# Editing a nanobody against a Helcobacillus effector-binding domain

A tryptophan on one of the target's helices marks this site, with hydrophobic side chains around it and charged residues nearby. The target is an effector-binding domain-containing protein from Helcobacillus, and the binder is a 124-residue nanobody. All structures and binding effects here are computed, not measured, and may be mistaken.

Target sequence: MPQSPAPFESVTVLAPEAEPIAVVKQTGLTFADLPALMDAVFTHLMPTLAAQGVELVGAPLSYYTRLEPSGIDVQVGFPIAEESTAALSEPLQLADTEYTVELSHLPESRVAAHTYMGGYDGLGGAWQSFLGQVAERGLVPTKHFWEVYVTEPTADGDPALNRTDLFIALDNDEDGEPDDLVA

Starting nanobody: QVQLQQSGGGLVQAGGSLRLSCAASGRTSTIRFIGWFRQAPGKEREFVGGIDWDSGDTTYADSVRGRFTISRDDAKATVYLQMNSLKPEDTAVYYCATAYFGFGLDDSDLYKIWGQGTQVTVSS

Folding the sequences together gives this model.
Amino acid sequence: MPQSPAPFESVTVLAPEAEPIAVVKQTGLTFADLPALMDAVFTHLMPTLAAQGVELVGAPLSYYTRLEPSGIDVQVGFPIAEESTAALSEPLQLADTEYTVELSHLPESRVAAHTYMGGYDGLGGAWQSFLGQVAERGLVPTKHFWEVYVTEPTADGDPALNRTDLFIALDNDEDGEPDDLVA
Amino acid sequence: QVQLQQSGGGLVQAGGSLRLSCAASGRTSTIRFIGWFRQAPGKEREFVGGIDWDSGDTTYADSVRGRFTISRDDAKATVYLQMNSLKPEDTAVYYCATAYFGFGLDDSDLYKIWGQGTQVTVSS
Repeated sequence: MPQSPAPFESVTVLAPEAEPIAVVKQTGLTFADLPALMDAVFTHLMPTLAAQGVELVGAPLSYYTRLEPSGIDVQVGFPIAEESTAALSEPLQLADTEYTVELSHLPESRVAAHTYMGGYDGLGGAWQSFLGQVAERGLVPTKHFWEVYVTEPTADGDPALNRTDLFIALDNDEDGEPDDLVA
Repeated sequence: QVQLQQSGGGLVQAGGSLRLSCAASGRTSTIRFIGWFRQAPGKEREFVGGIDWDSGDTTYADSVRGRFTISRDDAKATVYLQMNSLKPEDTAVYYCATAYFGFGLDDSDLYKIWGQGTQVTVSS
């Protein structure tokens, strides 16, 4: 799915087609592990993919499949062109690291989207506000969510101009909406 | 909206135990995480620990690790804070709160819905 040219100024429901991504997958991470992973991926992934002729079709992203006190499962990388997926039929070595790059996909489901404008230290608050609004609309989120880092921050850039698009996959009828609580 | 009703608390001697309850009602299907905080007079709110609603996975502040345990009773939509080996420095008003998301679990500013608070006093 192409990146939206305009921010999602309010919570917006989308039904995107499947989107292939080239990612480094990690499981069982702590929050302290994330900066090193992000640094390694954002330093080495574009050159590695370029050497294989892989066409990137959007901004970098982090796709979370588990976020719990005991561990974080995350996939960090880029959306890629459909015609590039064959180059990732086998995992690749991420150059100058011990990580591998592999083909994955963002989920095929309805998603809720909202744009956060601000510095990365505000992402926690942005997620809380976004998911509060999702709940107010009666939408049922899954545990699969991602951030798209639309802008590249600079060392002297204004953090208020950083754009991060937030996405969460929504439940469908088959997944149900287990209510862990009864009144 | 979610509503949180707290109960338990009171006065206990050092070395004793108390169990606090935090009962959720309303739109409880939106709950992702329940955190416990405490605030002593003249101090900032301090994270105590929390529980991921779906998985039951827990985390604790270092000051209470090994002494406090958080659990959930799904049938009652209630989270418990079991406090053992209590010390005078545990004296505070204890709050439970909900968060929609798991980033920044120890940052009280990220919790939108709060219980009313329960006094715990530990005498020496």

Numbering runs sequentially along each chain, without an antibody scheme. Every edit is made in the nanobody, and each mutant is built from and compared with the best design so far.

## Phenylalanine 101 to leucine

Is this mutant predicted to bind more tightly or more loosely?

Result: More tightly, so the edit is kept. In CDR3, Leu101 fits against target Leu67, Trp127, Leu131 and Phe145 as the ring did, and keeps the backbone hydrogen bond to target Gln128. Binder Lys112 also reaches Gln128. Leucine may sit more comfortably here, though the nearly unchanged contacts do not show why.

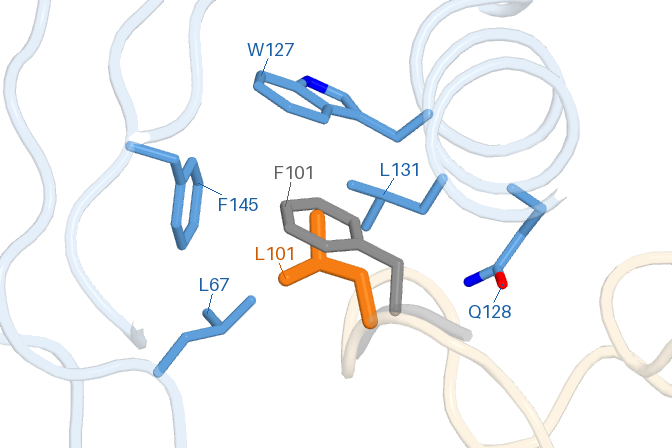
Phenylalanine 101 to leucine beside target Leu67, Trp127, Leu131 and Phe145, with the old side chain gray, the new one orange and the target blue. Each close-up shows one of several predicted models, with close polar atoms joined by dashes; the text follows the consensus of the predictions, so the two can differ.

## Threonine 30 to phenylalanine, threonine 58 to valine, leucine 101 to threonine, glycine 102 to aspartate

Would you expect these edits to help the nanobody engage the target?

Result: No, they should hinder it greatly. No reliable binding arrangement emerges. Binder Leu101 fills a hydrophobic patch and Gly102 skims target Phe31 and Leu67, so polarity and charge plausibly fit badly there. The edits beside target Ala135 and Pro69 may also contribute.

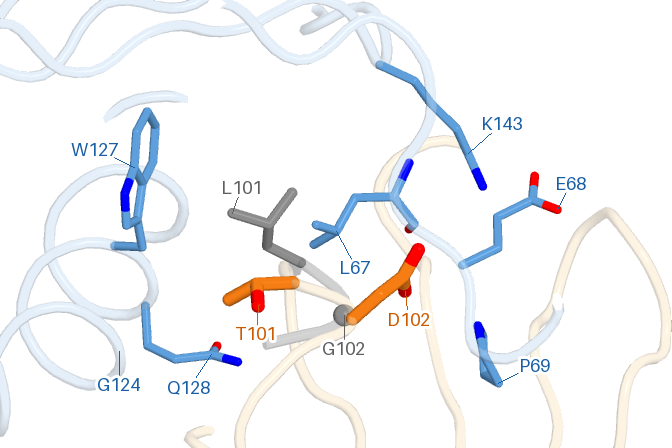
Leucine 101 to threonine and glycine 102 to aspartate, with target Leu67, Trp127 and Gln128.

## Aspartate 54 to glutamate, leucine 110 to phenylalanine

Does this pair improve predicted binding?

Result: No, it makes it much worse. In CDR2, Glu54 still touches target Lys143 but loses aspartate's salt bridge. In CDR3, Phe110 adds target Gln128 to leucine's contact with Gly124. Either the lost charge pairing or the bulkier ring could be responsible.

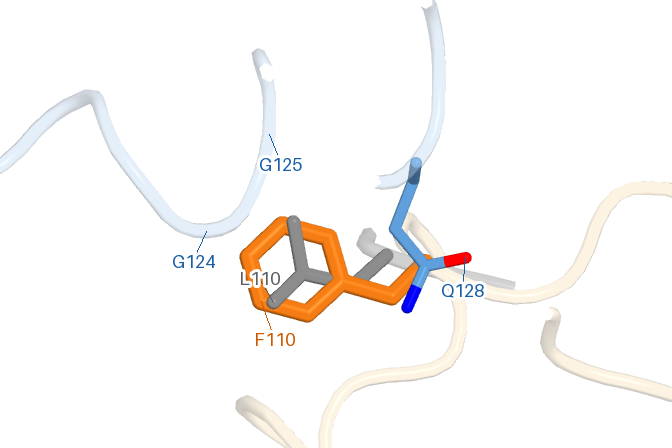
Leucine 110 to phenylalanine, with target Gly124, Gly125 and Gln128.

## Aspartate 57 to glycine, tyrosine 100 to phenylalanine, leucine 101 to isoleucine

If these edits were made, would predicted binding suffer?

Result: Yes, badly. Gly57 gives up aspartate's hydrogen bonds to target Ser70 and only grazes Pro69. Binder Phe100 and Ile101 keep their predecessors' contacts, and Phe100 gains target Ala135 as Thr30 loses it. The missing hydrogen bonds are the clearest suspect, but are not tested alone.

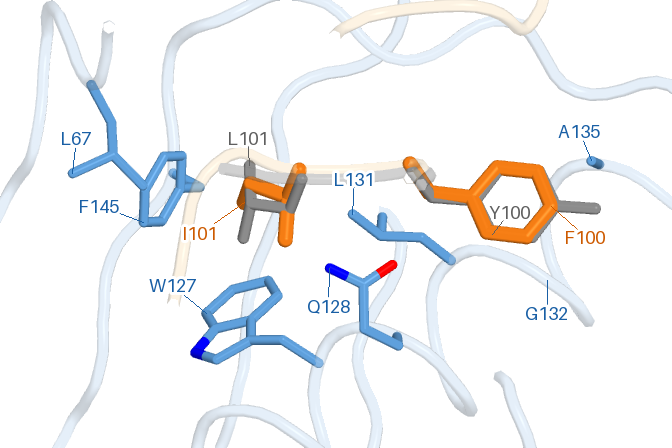
Leucine 101 to isoleucine and tyrosine 100 to phenylalanine, with target Trp127, Gln128, Leu131 and Ala135.

## Aspartate 54 to glutamine

Is the modelled binding tighter or looser?

Result: Looser. Gln54 stays against target Lys143, but a hydrogen bond replaces the salt bridge. This lone edit suggests that a neutral amide is a poorer partner for the lysine than aspartate's short, charged side chain.

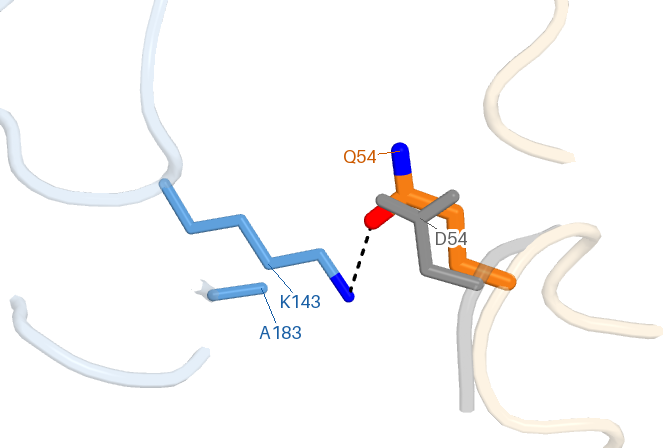
Aspartate 54 to glutamine, with target Lys143 and Ala183.

## Phenylalanine 33 to alanine, aspartate 52 to glutamate, serine 55 to aspartate, tyrosine 100 to phenylalanine

Would you expect this set to aid engagement?

Result: No, it should be a major hindrance. The mutant finds no convincing placement. Ala33 removes a ring that rests on target Pro69. Asp55 replaces a hydrogen-bond donor to target Glu68 with a like charge, while Glu52 keeps another acid nearby. Repulsion is plausible, but the effects cannot be separated.

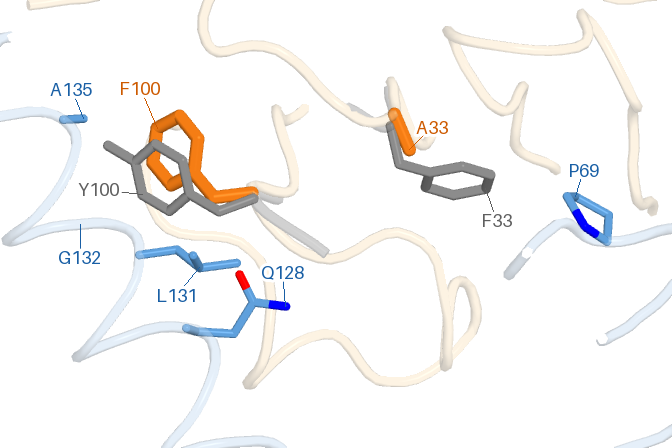
Tyrosine 100 to phenylalanine and phenylalanine 33 to alanine, laid onto the earlier design's pose, with target Pro69, Gln128 and Leu131.

## Aspartate 52 to serine, leucine 110 to methionine

Do these edits improve computed binding?

Result: Yes, and both carry forward. Asp52 pairs with target Lys143 but sits close to the negative Glu68. Ser52 surrenders the salt bridge and hydrogen-bonds to Glu68, probably relieving repulsion. Flexible Met110 spreads from target Gly124 to Gly125 and Gln128, and binder Phe103 also reaches Gly124. Either edit could supply the gain.

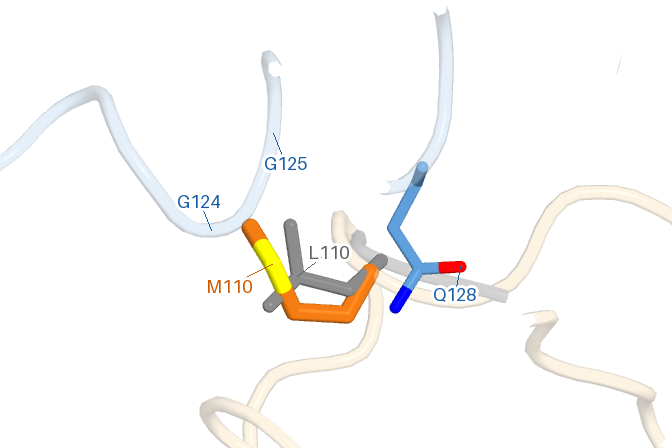
Leucine 110 to methionine, with target Gly124, Gly125 and Gln128.

## Aspartate 54 to glycine, lysine 112 to isoleucine

Would predicted binding suffer from this pair?

Result: Yes. Gly54 loses aspartate's contact with target Lys143, while Ile112 touches target Gln128 as lysine did. Binder Phe103 and Met110 also slip from target Gly124 and Gln128, respectively, so the cost may be spread across both loops.

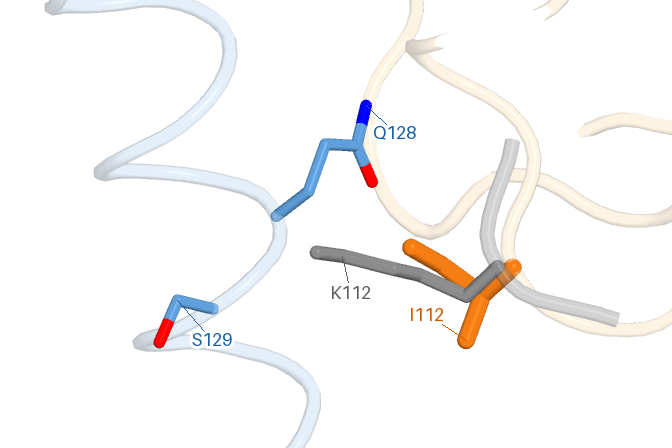
Lysine 112 to isoleucine, with target Gln128 and Ser129.

## Threonine 30 to serine, aspartate 57 to glutamate, alanine 99 to leucine, methionine 110 to leucine

Is this mutant predicted to be a tighter or a looser binder?

Result: Tighter, and all four edits stay. The longer Glu57 gains a salt bridge with target Arg66 and a hydrogen bond to the Ser70 backbone. Leu99 rests against target Gln128, which alanine only brushed. These gains may outweigh the losses: Ser30 eases away from target Ala135, Leu110 touches only Gly124, and binder Phe33 and Phe103 lose some packing.

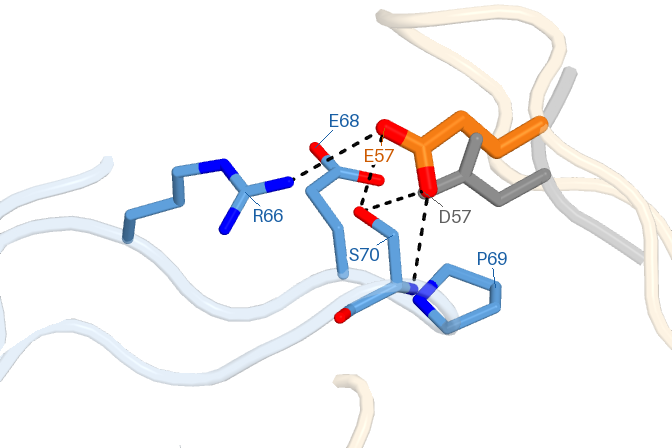
Aspartate 57 to glutamate, with target Arg66, Glu68, Pro69 and Ser70.

## Threonine 28 to isoleucine, serine 30 to methionine, serine 55 to arginine, tyrosine 100 to threonine

Should these edits help the nanobody engage?

Result: No, they are predicted to hinder it severely. No dependable complex forms in the model. Threonine is probably too short to replace Tyr100's cover over target Gln128, Leu131 and Gly132. Arg55 complements target Glu68 in charge but may be too long for serine's place. The CDR1 edits, at positions with little contact, could matter too.

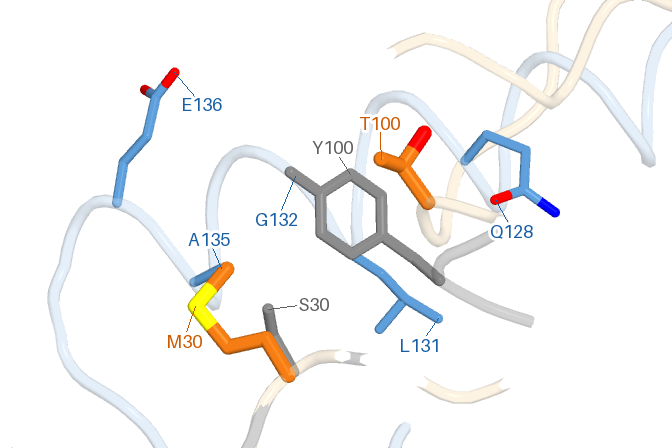
Tyrosine 100 to threonine and serine 30 to methionine, laid onto the earlier design's pose, with target Gln128, Leu131, Gly132 and Ala135.

## Serine 29 to threonine, serine 52 to histidine, leucine 110 to aspartate

Does this combination improve predicted binding?

Result: No, it is far worse. His52 trades the hydrogen bond to target Glu68 for contact with Pro69. Binder Ser55 also loses Glu68, and Glu57 loses target Arg66, although Asp54 regains its salt bridge. Asp110 swaps packing on target Gly124 for a hydrogen bond to the Gly125 backbone, and Thr29 drifts off Val140. Disturbed CDR2 bonding and lost hydrophobic contact may both count.

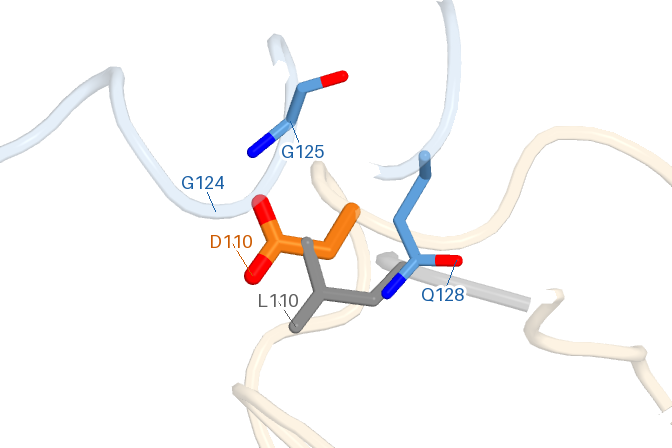
Leucine 110 to aspartate, with target Gly124, Gly125 and Gln128.

## Serine 29 to isoleucine, isoleucine 34 to valine, phenylalanine 103 to methionine

If these edits were made, would modelled binding suffer?

Result: No, it would improve, and all three are retained. In CDR1, Ile29 makes a hydrophobic contact with target Val140, which serine only grazed, and Arg27 gains a hydrogen bond to the target's Leu139 backbone. Met103 keeps target Phe31, Leu67 and Phe145 but gives up Tyr64 and Trp127. Position 34 makes no lasting contact either way. Firmer CDR1 anchoring is a plausible explanation, though no edit is isolated.

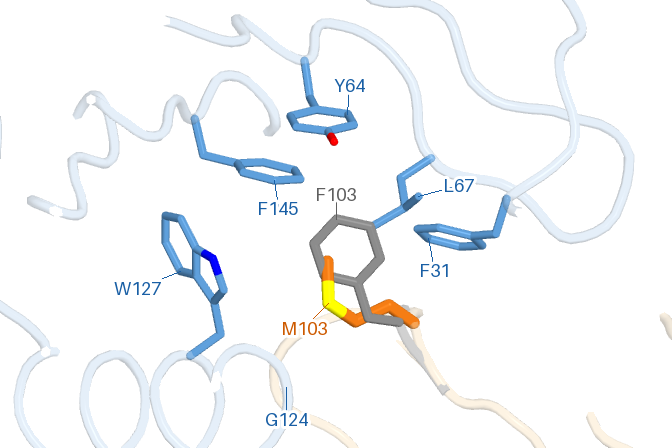
Phenylalanine 103 to methionine, with target Phe31, Tyr64, Leu67, Trp127 and Phe145.

## Isoleucine 29 to phenylalanine, glutamate 57 to aspartate, leucine 101 to phenylalanine, methionine 103 to phenylalanine

Is predicted binding tighter or looser with this set?

Result: Much looser. The three rings keep the old contacts, and Phe103 recovers target Tyr64 and Trp127. However, Asp57 loses the bond to the target's Ser70 backbone while keeping Arg66, and binder Arg27 lets go of target Gly138 and Leu139. Added bulk may shift the loops, so touching more residues need not help.

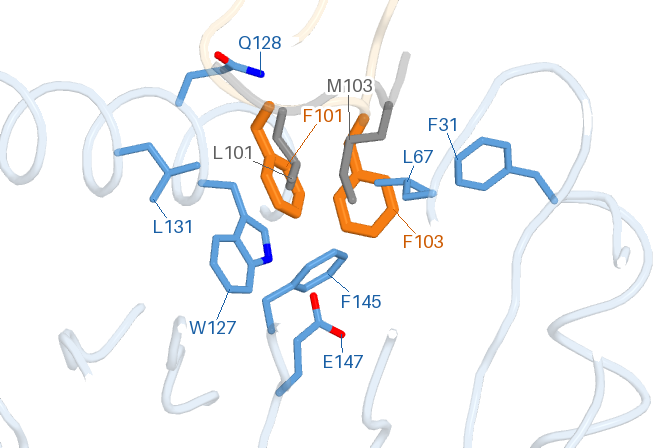
Methionine 103 and leucine 101, each to phenylalanine, with target Phe31, Leu67, Trp127 and Phe145.

## Isoleucine 29 to glutamate, serine 55 to alanine, glutamate 57 to aspartate, leucine 99 to glutamate

Would you expect these edits to favor engagement?

Result: No, they should hinder it. Charged Glu29 scarcely meets target Val140, Ala55 cannot hydrogen-bond to Glu68, and Asp57 misses Arg66 and the Ser70 backbone. Glu99 hydrogen-bonds to target Gln128 in place of leucine's packing, but binder Leu101 loses its own bond there. Scattered gains, including Asp54's salt bridge, apparently fail to compensate.

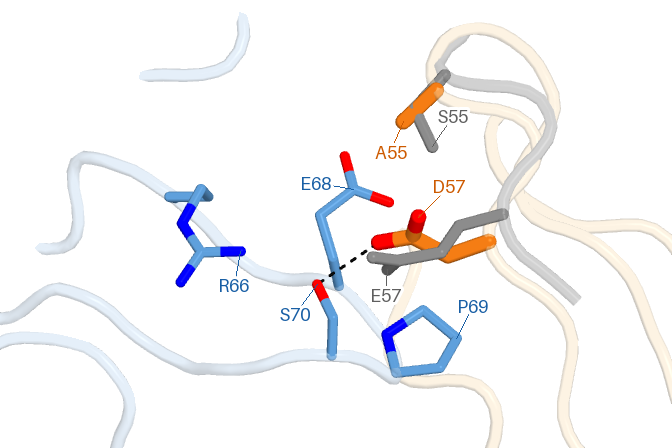
Glutamate 57 to aspartate and serine 55 to alanine, with target Arg66, Glu68 and Ser70.

## Leucine 110 to alanine

Does this edit improve computed binding?

Result: No, it makes it worse. Ala110 no longer reaches target Gly124 and only brushes Gln128, while binder Tyr100 loses its packing against Gln128. Glycine leaves the helix surface exposed, and alanine seems too short to cover it.

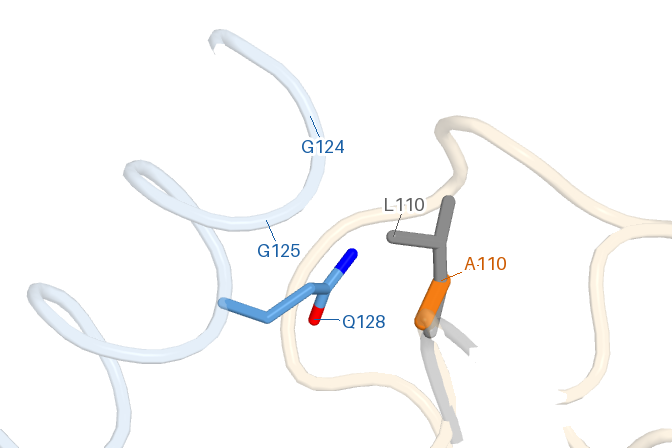
Leucine 110 to alanine, with target Gly124, Gly125 and Gln128.

## Phenylalanine 33 to leucine

Would this edit harm predicted binding?

Result: Yes, severely. The mutant has no trustworthy placement on the target. Phe33 only skims target Pro69 in the best design so far, so direct contact does not explain the loss. The ring may instead support the nanobody's own loops.

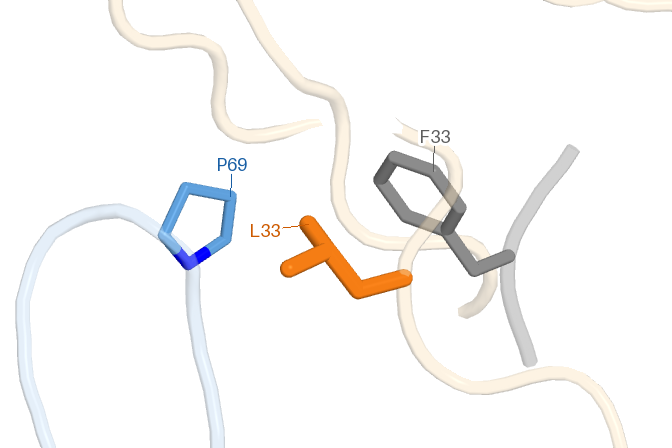
Phenylalanine 33 to leucine, with target Pro69.

## Methionine 103 to serine, leucine 110 to tyrosine

Is this mutant predicted to hold more tightly or more loosely?

Result: Far more loosely. Small, polar Ser103 loses target Phe145 and only grazes Phe31 and Leu67, probably leaving the hydrophobic patch underfilled. Tyr110 extends from target Gly124 to Gly125 and Gln128, yet binder Tyr100 loses packing on Gln128 and Arg27 loses its hydrogen bonds to the target backbone. Both edits may contribute.

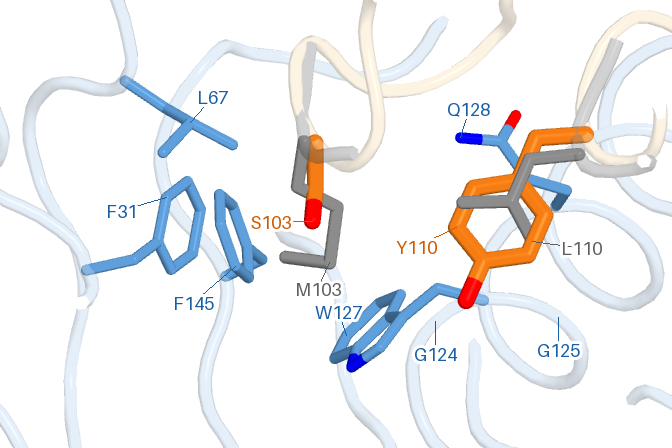
Methionine 103 to serine and leucine 110 to tyrosine, with target Phe31, Leu67, Gly124 and Phe145.

## What this target wants

The best design overall is the mutant that introduces Ile29, Val34 and Met103, and it inherits Ser30, Ser52, Glu57, Leu99 and Leu101. It is predicted to bind far better than the start, with a confidently modelled interface.

Final nanobody: QVQLQQSGGGLVQAGGSLRLSCAASGRTISIRFVGWFRQAPGKEREFVGGISWDSGETTYADSVRGRFTISRDDAKATVYLQMNSLKPEDTAVYYCATLYLGMGLDDSDLYKIWGQGTQVTVSS

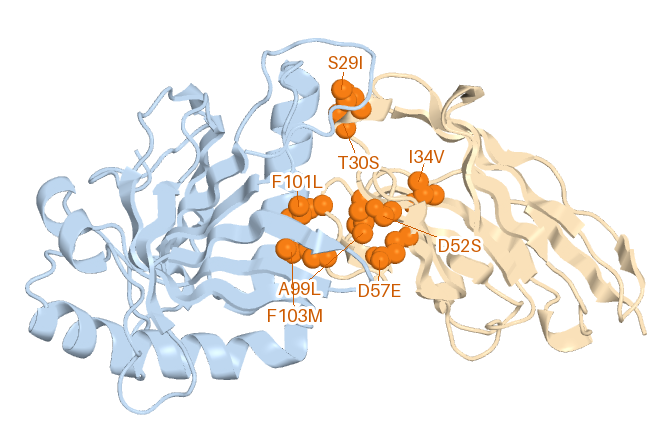
The final complex, with the target pale blue, the binder pale orange and side chains that differ from the start as orange spheres.

In CDR3, the predictions favor nonaromatic hydrophobic residues on the patch around target Leu67, Trp127 and Phe145: leucine at 101 and, less certainly, methionine at 103. Binder Leu99 and Tyr100 cover target Gln128, and position 110 suits leucine or methionine against target Gly124.

In CDR2, they favor small hydroxyl side chains at 52 and 55 facing target Glu68, aspartate at 54 beside target Lys143, and glutamate at 57 reaching target Arg66 and Ser70. In CDR1, they favor keeping Phe33, with Ile29 against target Val140 and Arg27 and Arg32 bonding to the target backbone.

The predictions argue against replacing Phe33 with leucine, neutralizing Asp54 or shortening Leu110. On weaker evidence from combined edits, they also discourage polar residues at 101 and 103, aromatic rings at 110, and extra acids beside target Glu68.